The target is a DUF5615 domain-containing protein: MRFLIDAQLPPALARLLEAHGHIAEHVADIGLRHAEDSPIWAYAIAHQAIIVTKDEDFPQRLRQAKSGPIMIWLRIGNTSRRALLQWFEPLLPQIEILIDQGDRLIEIR

The starting nanobody, numbered sequentially along its chain, is: QGQLVESGGGLVQPGGSLRLSCADAGDNFKDSVLAWYRQAPGKERELVARIGLFGTTDYADFVKGRFTISRDNAKSTLYLQMNSLKPEDTAMYYCARRDIGSGSEYYWGQGTRVTVSA

Structure prediction before any mutation:
């Protein structure tokens, strides 16, 4: 799968996904660190990338649109980089199943 | 840095078991995703099993529950328990490490040979 990690999340999350055999980019890797939501959305569509985000703006936009990128919405509070990775890594197998089943928005609390 | 050294291979009969070990002398072991790959003569190297920093595992379909990957961060050692071995499992087995802090580079061991008699 291909992932695009939003600015509020650490680049290490992209590296973790790569190490598990996925294609992954952080918005900093592609020069969109400071971009508005629309360029990031467009990039995700053009590259068939799954947006991983902490904020509600992309999920809200998806709910209003008839189509858009697949999204993973991480509803985790403030945490260290390592604690985020420890929380996220075990979820990868289930996330893959949900995407294979056709889920367009995966909300993780 | 770090040297990956595999051991535990050998010649076994079909249905037998082996436990492979991979010792890592470096200090990035705990911050790495670890894997076992294999390469049979005339074939491409293929993933056998992968284990994440926090224990999330992934197995190739051909494993079918016969192999178990594990890691011991205190000993900086990766393991592969191989049960119910078949002649098709005959290959060179490689340890691989991928550090999540330093990008996409794989670090490879020299391999250990597993031969399952026909």
């Amino acid at each position: 799968m291909r992932f695009l990690i939003d600015a509020q999340l650490p680049p290490a999350l992209a590296r973790l996904l790569e190490a598990h055999g996925h294609i992954a980019e952080h918005v900093a890797d592609i020069g969109l660190r400071h971009a508005e939501d629309s360029p990031i959305w467009a990039y995700a569509i053009a590259h068939q990338a799954i947006i991983v985000t902490k904020d509600e703006d992309f999920p809200q936009r998806l709910r209003q649109a008839k189509s858009g990128p697949i999204m993973i919405w991480l509803r985790i509070g403030n945490t260290s980089r390592r604690a985020l990775l420890q929380w996220f890594e075990p979820l990868l197998p289930q996330i893959e199943i949900l995407i294979d089943q056709g889920d367009r928005l995966i909300e993780i609390r | 840095q770090g040297q990956l050294v595999e051991s535990g291979g050998g010649l076994v009969q079909p249905g037998g078991s082996l436990r492979l070990s991979c010792a890592d002398a470096g200090d990035n072991f705990k911050d790495s995703v670890l894997a076992w790959y294999r390469q049979a003569p005339g074939k491409e190297r293929e993933l056998v099993a992968r284990i994440g920093l926090f224990g999330t595992t992934d197995y190739a379909d051909f494993v079918k529950g016969r192999f178990t990957i594990s890691r011991d961060n205190a000993k900086s050692t990766l393991y592969l328990q191989m049960n119910s071995l078949k002649p098709e499992d005959t290959a060179m087995y490689y340890c691989a490490r991928r550090d999540i802090g330093s990008g996409s580079e794989y670090y490879w061991g020299q391999g250990t040979r597993v031969t399952v008699s026909a």

Every structure here is computed, and every verdict on binding is a prediction drawn from the modelled interface, not a measurement.

Step 1. In the starting binder, the first reference, Arg98 lies against target Glu18 and Ala19 and hydrogen-bonds to the Glu18 backbone. Binder Ile100 rests on target Arg15 and Leu16, while binder Tyr106 has no lasting contact. Would you expect Arg98Tyr, Ile100Val and Tyr106Trp to loosen the binder's hold?

Result: No, the predicted hold tightens, and this variant becomes the reference. Tyr98 hydrogen-bonds to Glu18, Val100 keeps the same neighbours, and Trp106 joins Tyr98 against Ala19. Covering that small alanine with rings may help, though no mutation is tested alone.

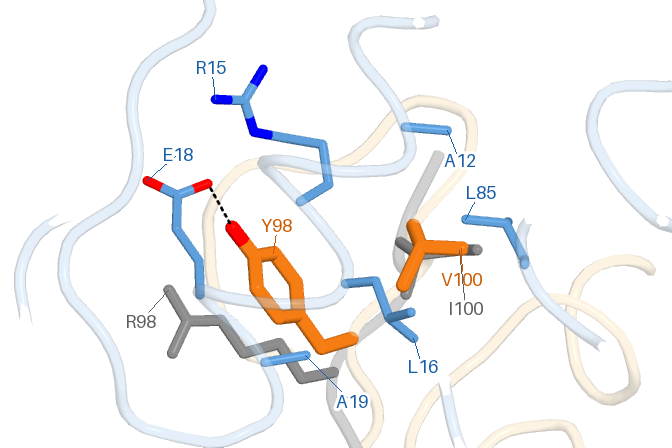
Ile100Val and Arg98Tyr beside target Arg15, Leu16, Glu18 and Ala19, with old side chains gray, new ones orange and target residues blue. Here and below, any dashes link polar atoms that lie close in one sampled model; the text goes by what most predictions agree on, which may be fewer bonds.

Step 2. Binder Thr56 touches target His20, Glu89 and Pro93 and hydrogen-bonds to Glu89. Binder Val100 meets target Arg15 and Leu16, and Trp106 covers target Ala19. Is the Thr56Ser, Val100Ile, Trp106Tyr variant a weaker or stronger partner?

Result: Much weaker, the prediction suggests. Ile100 keeps the valine's contacts, but Ser56 only leans on Glu89, without hydrogen bonds, and Tyr106 just grazes Glu18 and Ala19. Either loss could contribute.

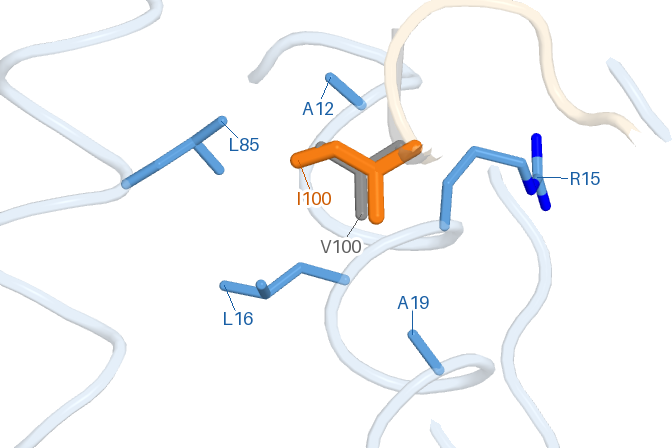
Val100Ile among target Ala12, Arg15, Leu16 and Leu85.

Step 3. Binder Lys30 hydrogen-bonds through its backbone to target Arg82. Does Lys30Asp reduce affinity?

Result: No, predicted affinity stays about level, and the reference keeps lysine. Asp30 scarcely reaches Arg82, perhaps too little for the opposite charges to pay off.

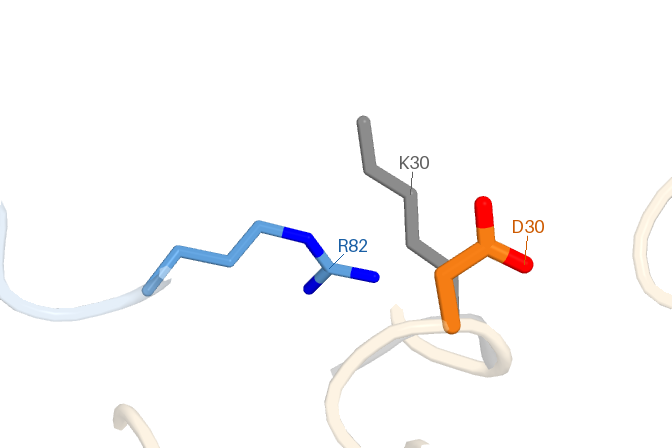
Lys30Asp near target Arg82.

Step 4. Binder Asp31 forms a salt bridge with target Arg82, and the backbone of binder Leu53 hydrogen-bonds to target Glu89. Compared with the reference, do Asp31Phe and Leu53Ile improve binding?

Result: No, predicted binding declines sharply. The variant cannot be placed reliably on the target, so blaming the missing charge pair is only an inference.

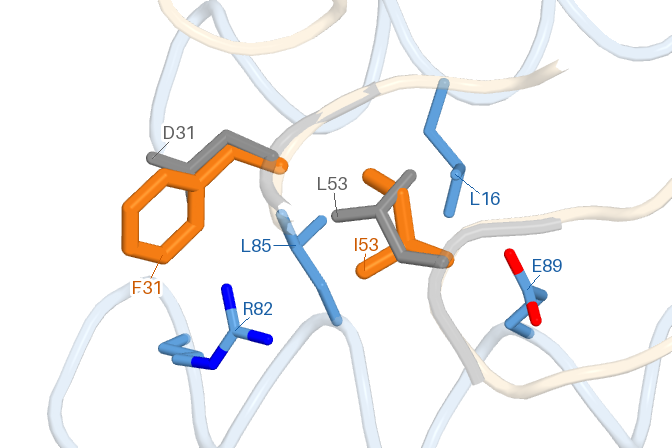
Leu53Ile and Asp31Phe, laid onto the reference pose, near target Arg82, Leu85 and Glu89.

Step 5. Binder Phe54 lies against target Arg82, Leu85, Gln86 and Glu89, its backbone hydrogen-bonded to Glu89. Binder Gly103 brushes target Arg15. Do Phe54Asn and Gly103Glu sacrifice binding strength?

Result: Yes, a great deal of predicted strength is lost. No dependable arrangement emerges, so contacts cannot show which mutation is responsible.

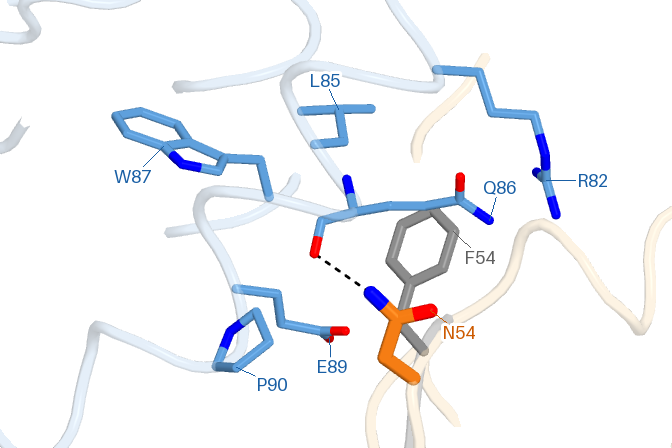
Phe54Asn beside target Arg82, Leu85, Gln86 and Glu89.

Step 6. Binder Arg50 rests on target His20 and hydrogen-bonds to its backbone. Binder Gly52 skims target His20 and Glu89, while Phe54 covers the target patch from Arg82 to Glu89. Following Arg50Thr, Gly52Thr and Phe54Ser, how does the binder compare with the reference?

Result: It is predicted to bind far worse, and its placement is uncertain. Thr50 may be too short to reach His20, or Thr52 may crowd the interface, but the three effects cannot be separated.

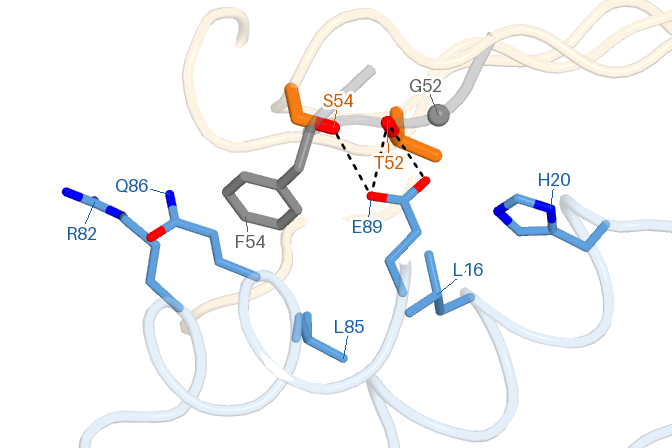
Phe54Ser and Gly52Thr near target His20, Leu85, Gln86 and Glu89.

Step 7. Binder Phe54 still covers that patch, and binder Val100 touches target Arg15 and Leu16. Would you expect Phe54Leu and Val100Ile to loosen the hold?

Result: Yes, the predicted hold loosens greatly, leaving no trustworthy complex to inspect. Both replacements are hydrophobic, which suggests that preserving greasy character is not enough.

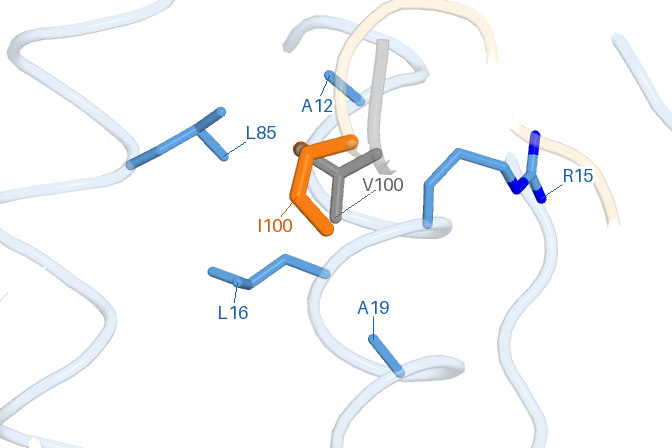
Val100Ile beside target Arg15, Leu16 and Ala19.

Step 8. Binder Asp31 pairs with the positive charge of target Arg82. Is the variant with Asp31Phe alone a weaker or stronger partner?

Result: Weaker, by prediction. The binder adopts a different pose, with Phe31 against target Met1, Gln48, Ala49 and Ile70. The salt bridge may help favor the original orientation.

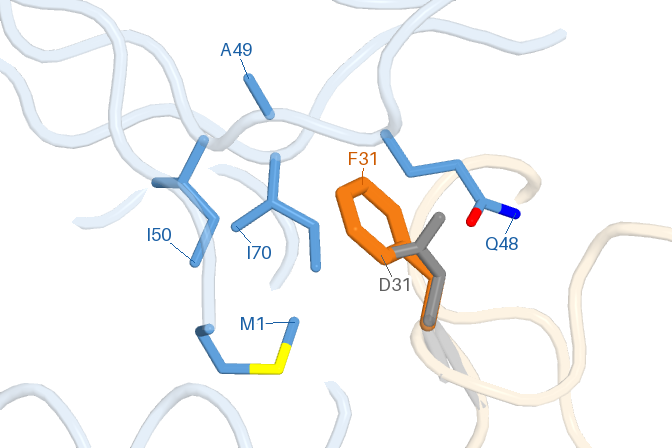
Asp31Phe near target Met1, Gln48, Ala49 and Ile70, with the old binder laid onto the new pose.

Step 9. Binder Leu53 makes a backbone hydrogen bond to target Glu89, and binder Gly101 hardly reaches target Arg81. Do Leu53Ile and Gly101Leu reduce affinity?

Result: No, they raise predicted affinity, and both enter the reference. Ile53 keeps the backbone bond, Leu101 settles against Arg81, and binder Val100 gains target Ala12, although binder Thr56 loses hydrogen bonds to Glu89. Leucine against the arginine's long side chain is a plausible benefit, but Ile53 may contribute too.

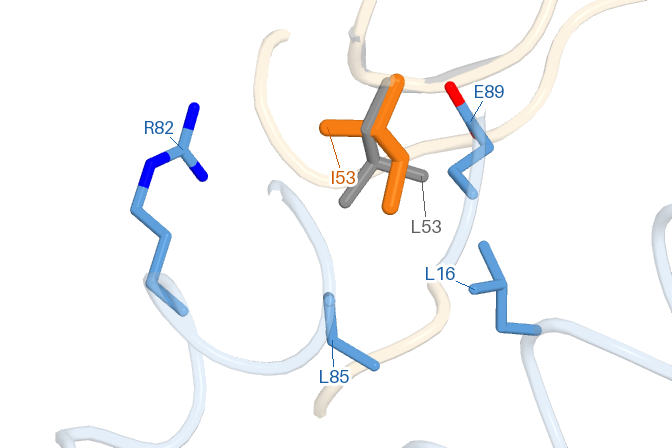
Leu53Ile among target Leu16, Arg82, Leu85 and Glu89.

Step 10. Binder Phe54 contacts target Arg82, Leu85, Gln86 and Glu89. Binder Ser104 grazes target Arg15, and Trp106 covers target Ala19. Compared with the reference, does the Phe54Asn, Ser104Gln, Trp106Ile version have improved binding?

Result: No, computed binding falls steeply. Asn54 hydrogen-bonds to the Gln86 backbone, touches target Pro90 and keeps the backbone bond to Glu89, but leaves Arg82 and Leu85. Gln104 and Ile106 find no stable partners. Elsewhere in the binder, Thr56 loses packing and Tyr98 its bond to target Glu18, while Leu101 gains a backbone bond to target Arg81. The scattered losses apparently outweigh the gains.

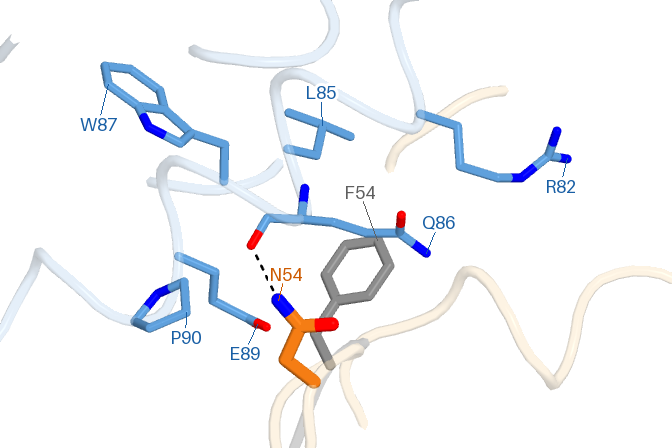
Phe54Asn near target Gln86, Glu89 and Pro90.

Step 11. In the reference that now carries Ile53 and Leu101, Asp31 still bridges to target Arg82. Does Asp31Phe sacrifice binding strength here?

Result: Yes, predicted strength drops. Phe31 lies against Arg82 this time, but a neutral ring seems a poor substitute for a complementary charge.

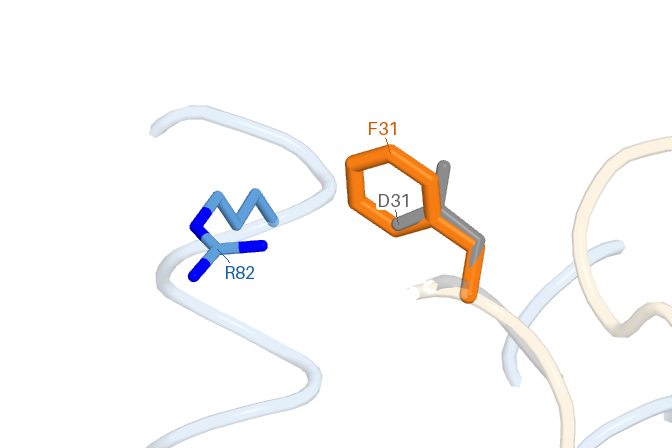
Asp31Phe beside target Arg82.

Step 12. Binder Lys30 sits near the like charge of target Arg82, and binder Thr56 touches target Glu89 and Pro93. Following Lys30Trp and Thr56Arg, how does the binder compare with the reference?

Result: Its modelled binding is far worse. Trp30 only brushes Arg82, and Arg56 keeps the threonine's neighbours without forming a salt bridge to Glu89. These contacts do not explain so large a decline.

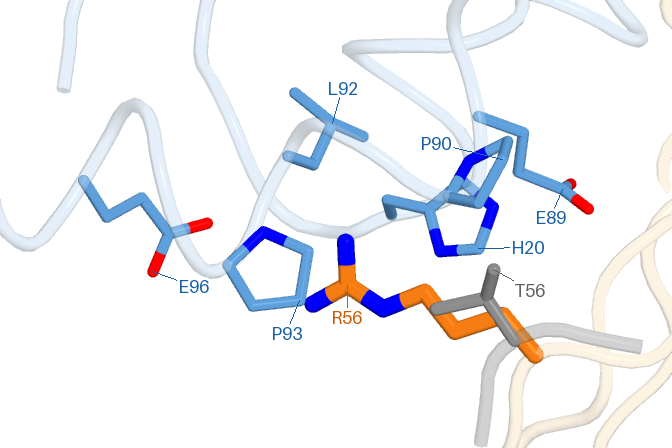
Thr56Arg near target His20, Glu89 and Pro93.

Step 13. Binder Phe54 rests on a patch containing both target Arg82 and Glu89. Would you expect Phe54Arg to loosen the hold?

Result: Yes, the predicted hold is far looser, with no convincing bound arrangement. A long, positive side chain may fit poorly or be repelled by Arg82, despite the nearby glutamate.

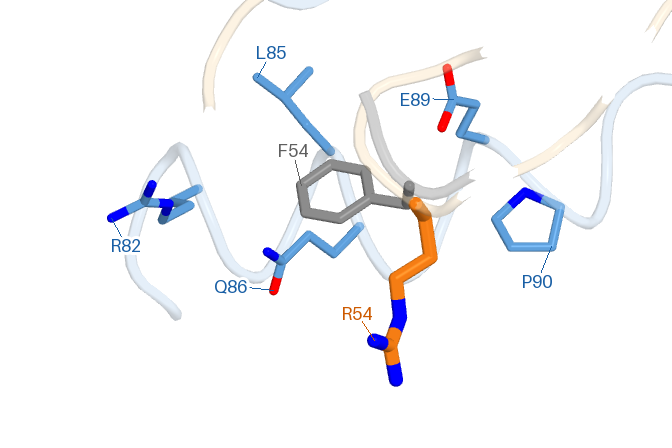
Phe54Arg beside target Arg82, Gln86 and Glu89.

Step 14. Binder Ile53 hydrogen-bonds through its backbone to target Glu89. Is the Ile53Tyr variant a weaker or stronger partner?

Result: Far weaker, the calculation suggests, and where it sits is unclear. A space that accepts leucine and isoleucine may be too tight for tyrosine's ring.

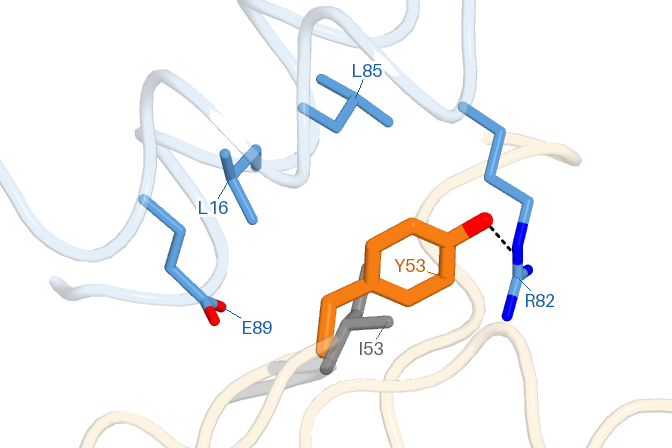
Ile53Tyr among target Leu16, Arg82, Leu85 and Glu89.

Step 15. Binder Phe54 touches target Arg82, Leu85, Gln86 and Glu89, with a backbone hydrogen bond to Glu89. Does Phe54Thr reduce affinity?

Result: No, predicted affinity rises, and Thr54 joins the reference. It keeps the backbone bond, adds a side-chain hydrogen bond to Glu89, and nestles against target Gln86, Glu89 and Pro90. Binder Ile53 now reaches Leu85, and the backbone of Leu101 bonds to target Arg81, while binder Thr56 and Val100 let go of target Pro93 and Ala12, respectively. A compact, branched residue with a hydroxyl probably suits Glu89 while letting its neighbour move in.

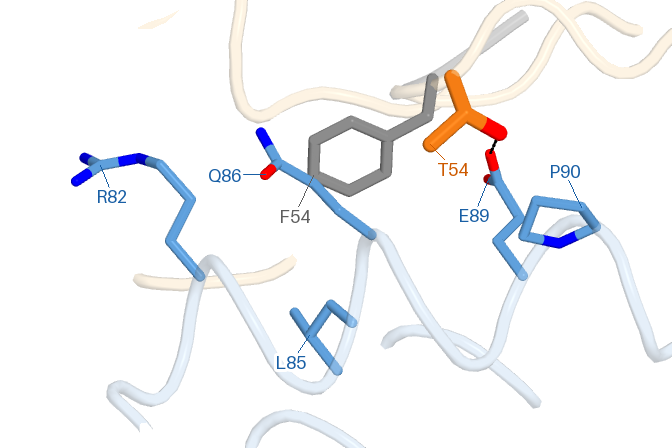
Phe54Thr beside target Gln86, Glu89 and Pro90.

Step 16. Binder Asp31 pairs with target Arg82. Binder Tyr98 lies along target Arg15, Glu18 and Ala19, hydrogen-bonding to Glu18, and binder Trp106 also covers Ala19. Compared with the reference, do Asp31Phe, Tyr98Arg and Trp106Tyr improve binding?

Result: No, predicted binding declines heavily. Phe31 trades the salt bridge for contact with target Arg82 and Gln86. Arg98 forms a salt bridge with Glu18 but approaches the positive Arg15, and Tyr106 hydrogen-bonds to the Ala19 backbone. Asp31Phe, unfavorable alone in earlier references, probably contributes, and repulsion at Arg15 may add to the cost.

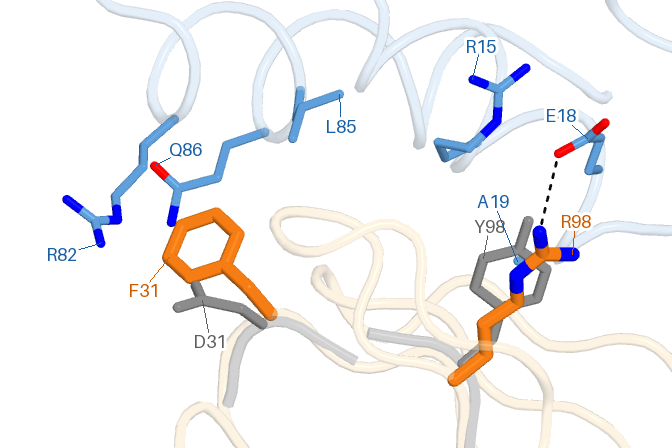
Tyr98Arg and Asp31Phe near target Arg15, Glu18, Arg82 and Gln86.

Step 17. Binder Trp106 lies over target Ala19. Does Trp106Val sacrifice binding strength?

Result: Yes, computed strength falls, so tryptophan stays. Val106 has no persistent target contact, probably because it is too short. Binder Thr54 also loses packing against target Glu89, and new contacts from binder Arg50 and Leu101 apparently do not compensate.

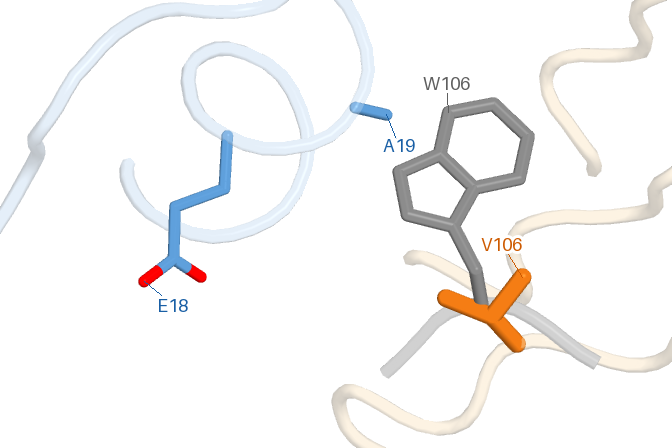
Trp106Val beside target Glu18 and Ala19.

The best design is the reference from step 15, predicted to bind far better than the start. It carries Leu53Ile, Phe54Thr, Arg98Tyr, Ile100Val, Gly101Leu and Tyr106Trp: QGQLVESGGGLVQPGGSLRLSCADAGDNFKDSVLAWYRQAPGKERELVARIGITGTTDYADFVKGRFTISRDNAKSTLYLQMNSLKPEDTAMYYCARYDVLSGSEWYWGQGTRVTVSA

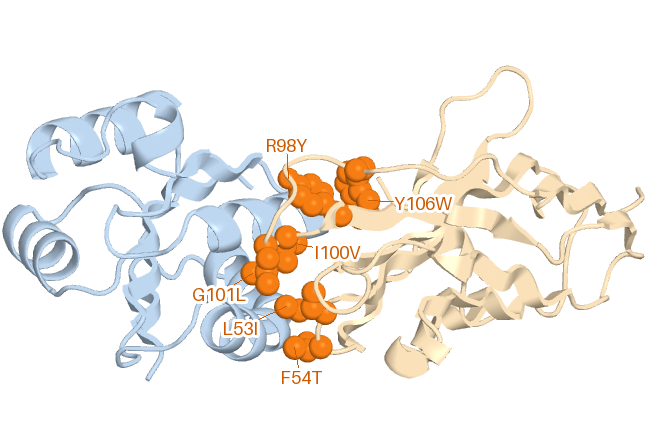
The final complex, with the target pale blue, the binder pale orange and side chains that differ from the start as orange spheres.

The predictions favor a binder that engages two helical stretches of this target. Along target Arg15 to His20, they favor aromatic binder residues, Tyr98 and Trp106, around Ala19, with the tyrosine hydrogen-bonding to Glu18. Binder Val100 supplies compact hydrophobic contact with target Arg15, Leu16 and Leu85, while the unchanged binder Val33 and Arg50 meet Ala19 and His20, respectively.

Along target Arg81 to Pro90, they favor an acidic binder Asp31 opposite Arg82, aliphatic Leu101 and Ile53 against target Arg81 and Leu85, and a small, hydroxyl-bearing Thr54. Target Glu89 is held by that hydroxyl and by the backbone of binder positions 53 and 54. Single mutations support Asp31, Thr54 and Trp106 most directly, whereas the other adopted residues arrive in groups.

The predictions argue against replacing the binder's charge at 31 with a ring, placing tyrosine at 53 or arginine at 54, and shrinking Trp106. Not every small polar residue can be assumed to suit position 54, since serine and asparagine appear only in combinations predicted to bind far worse.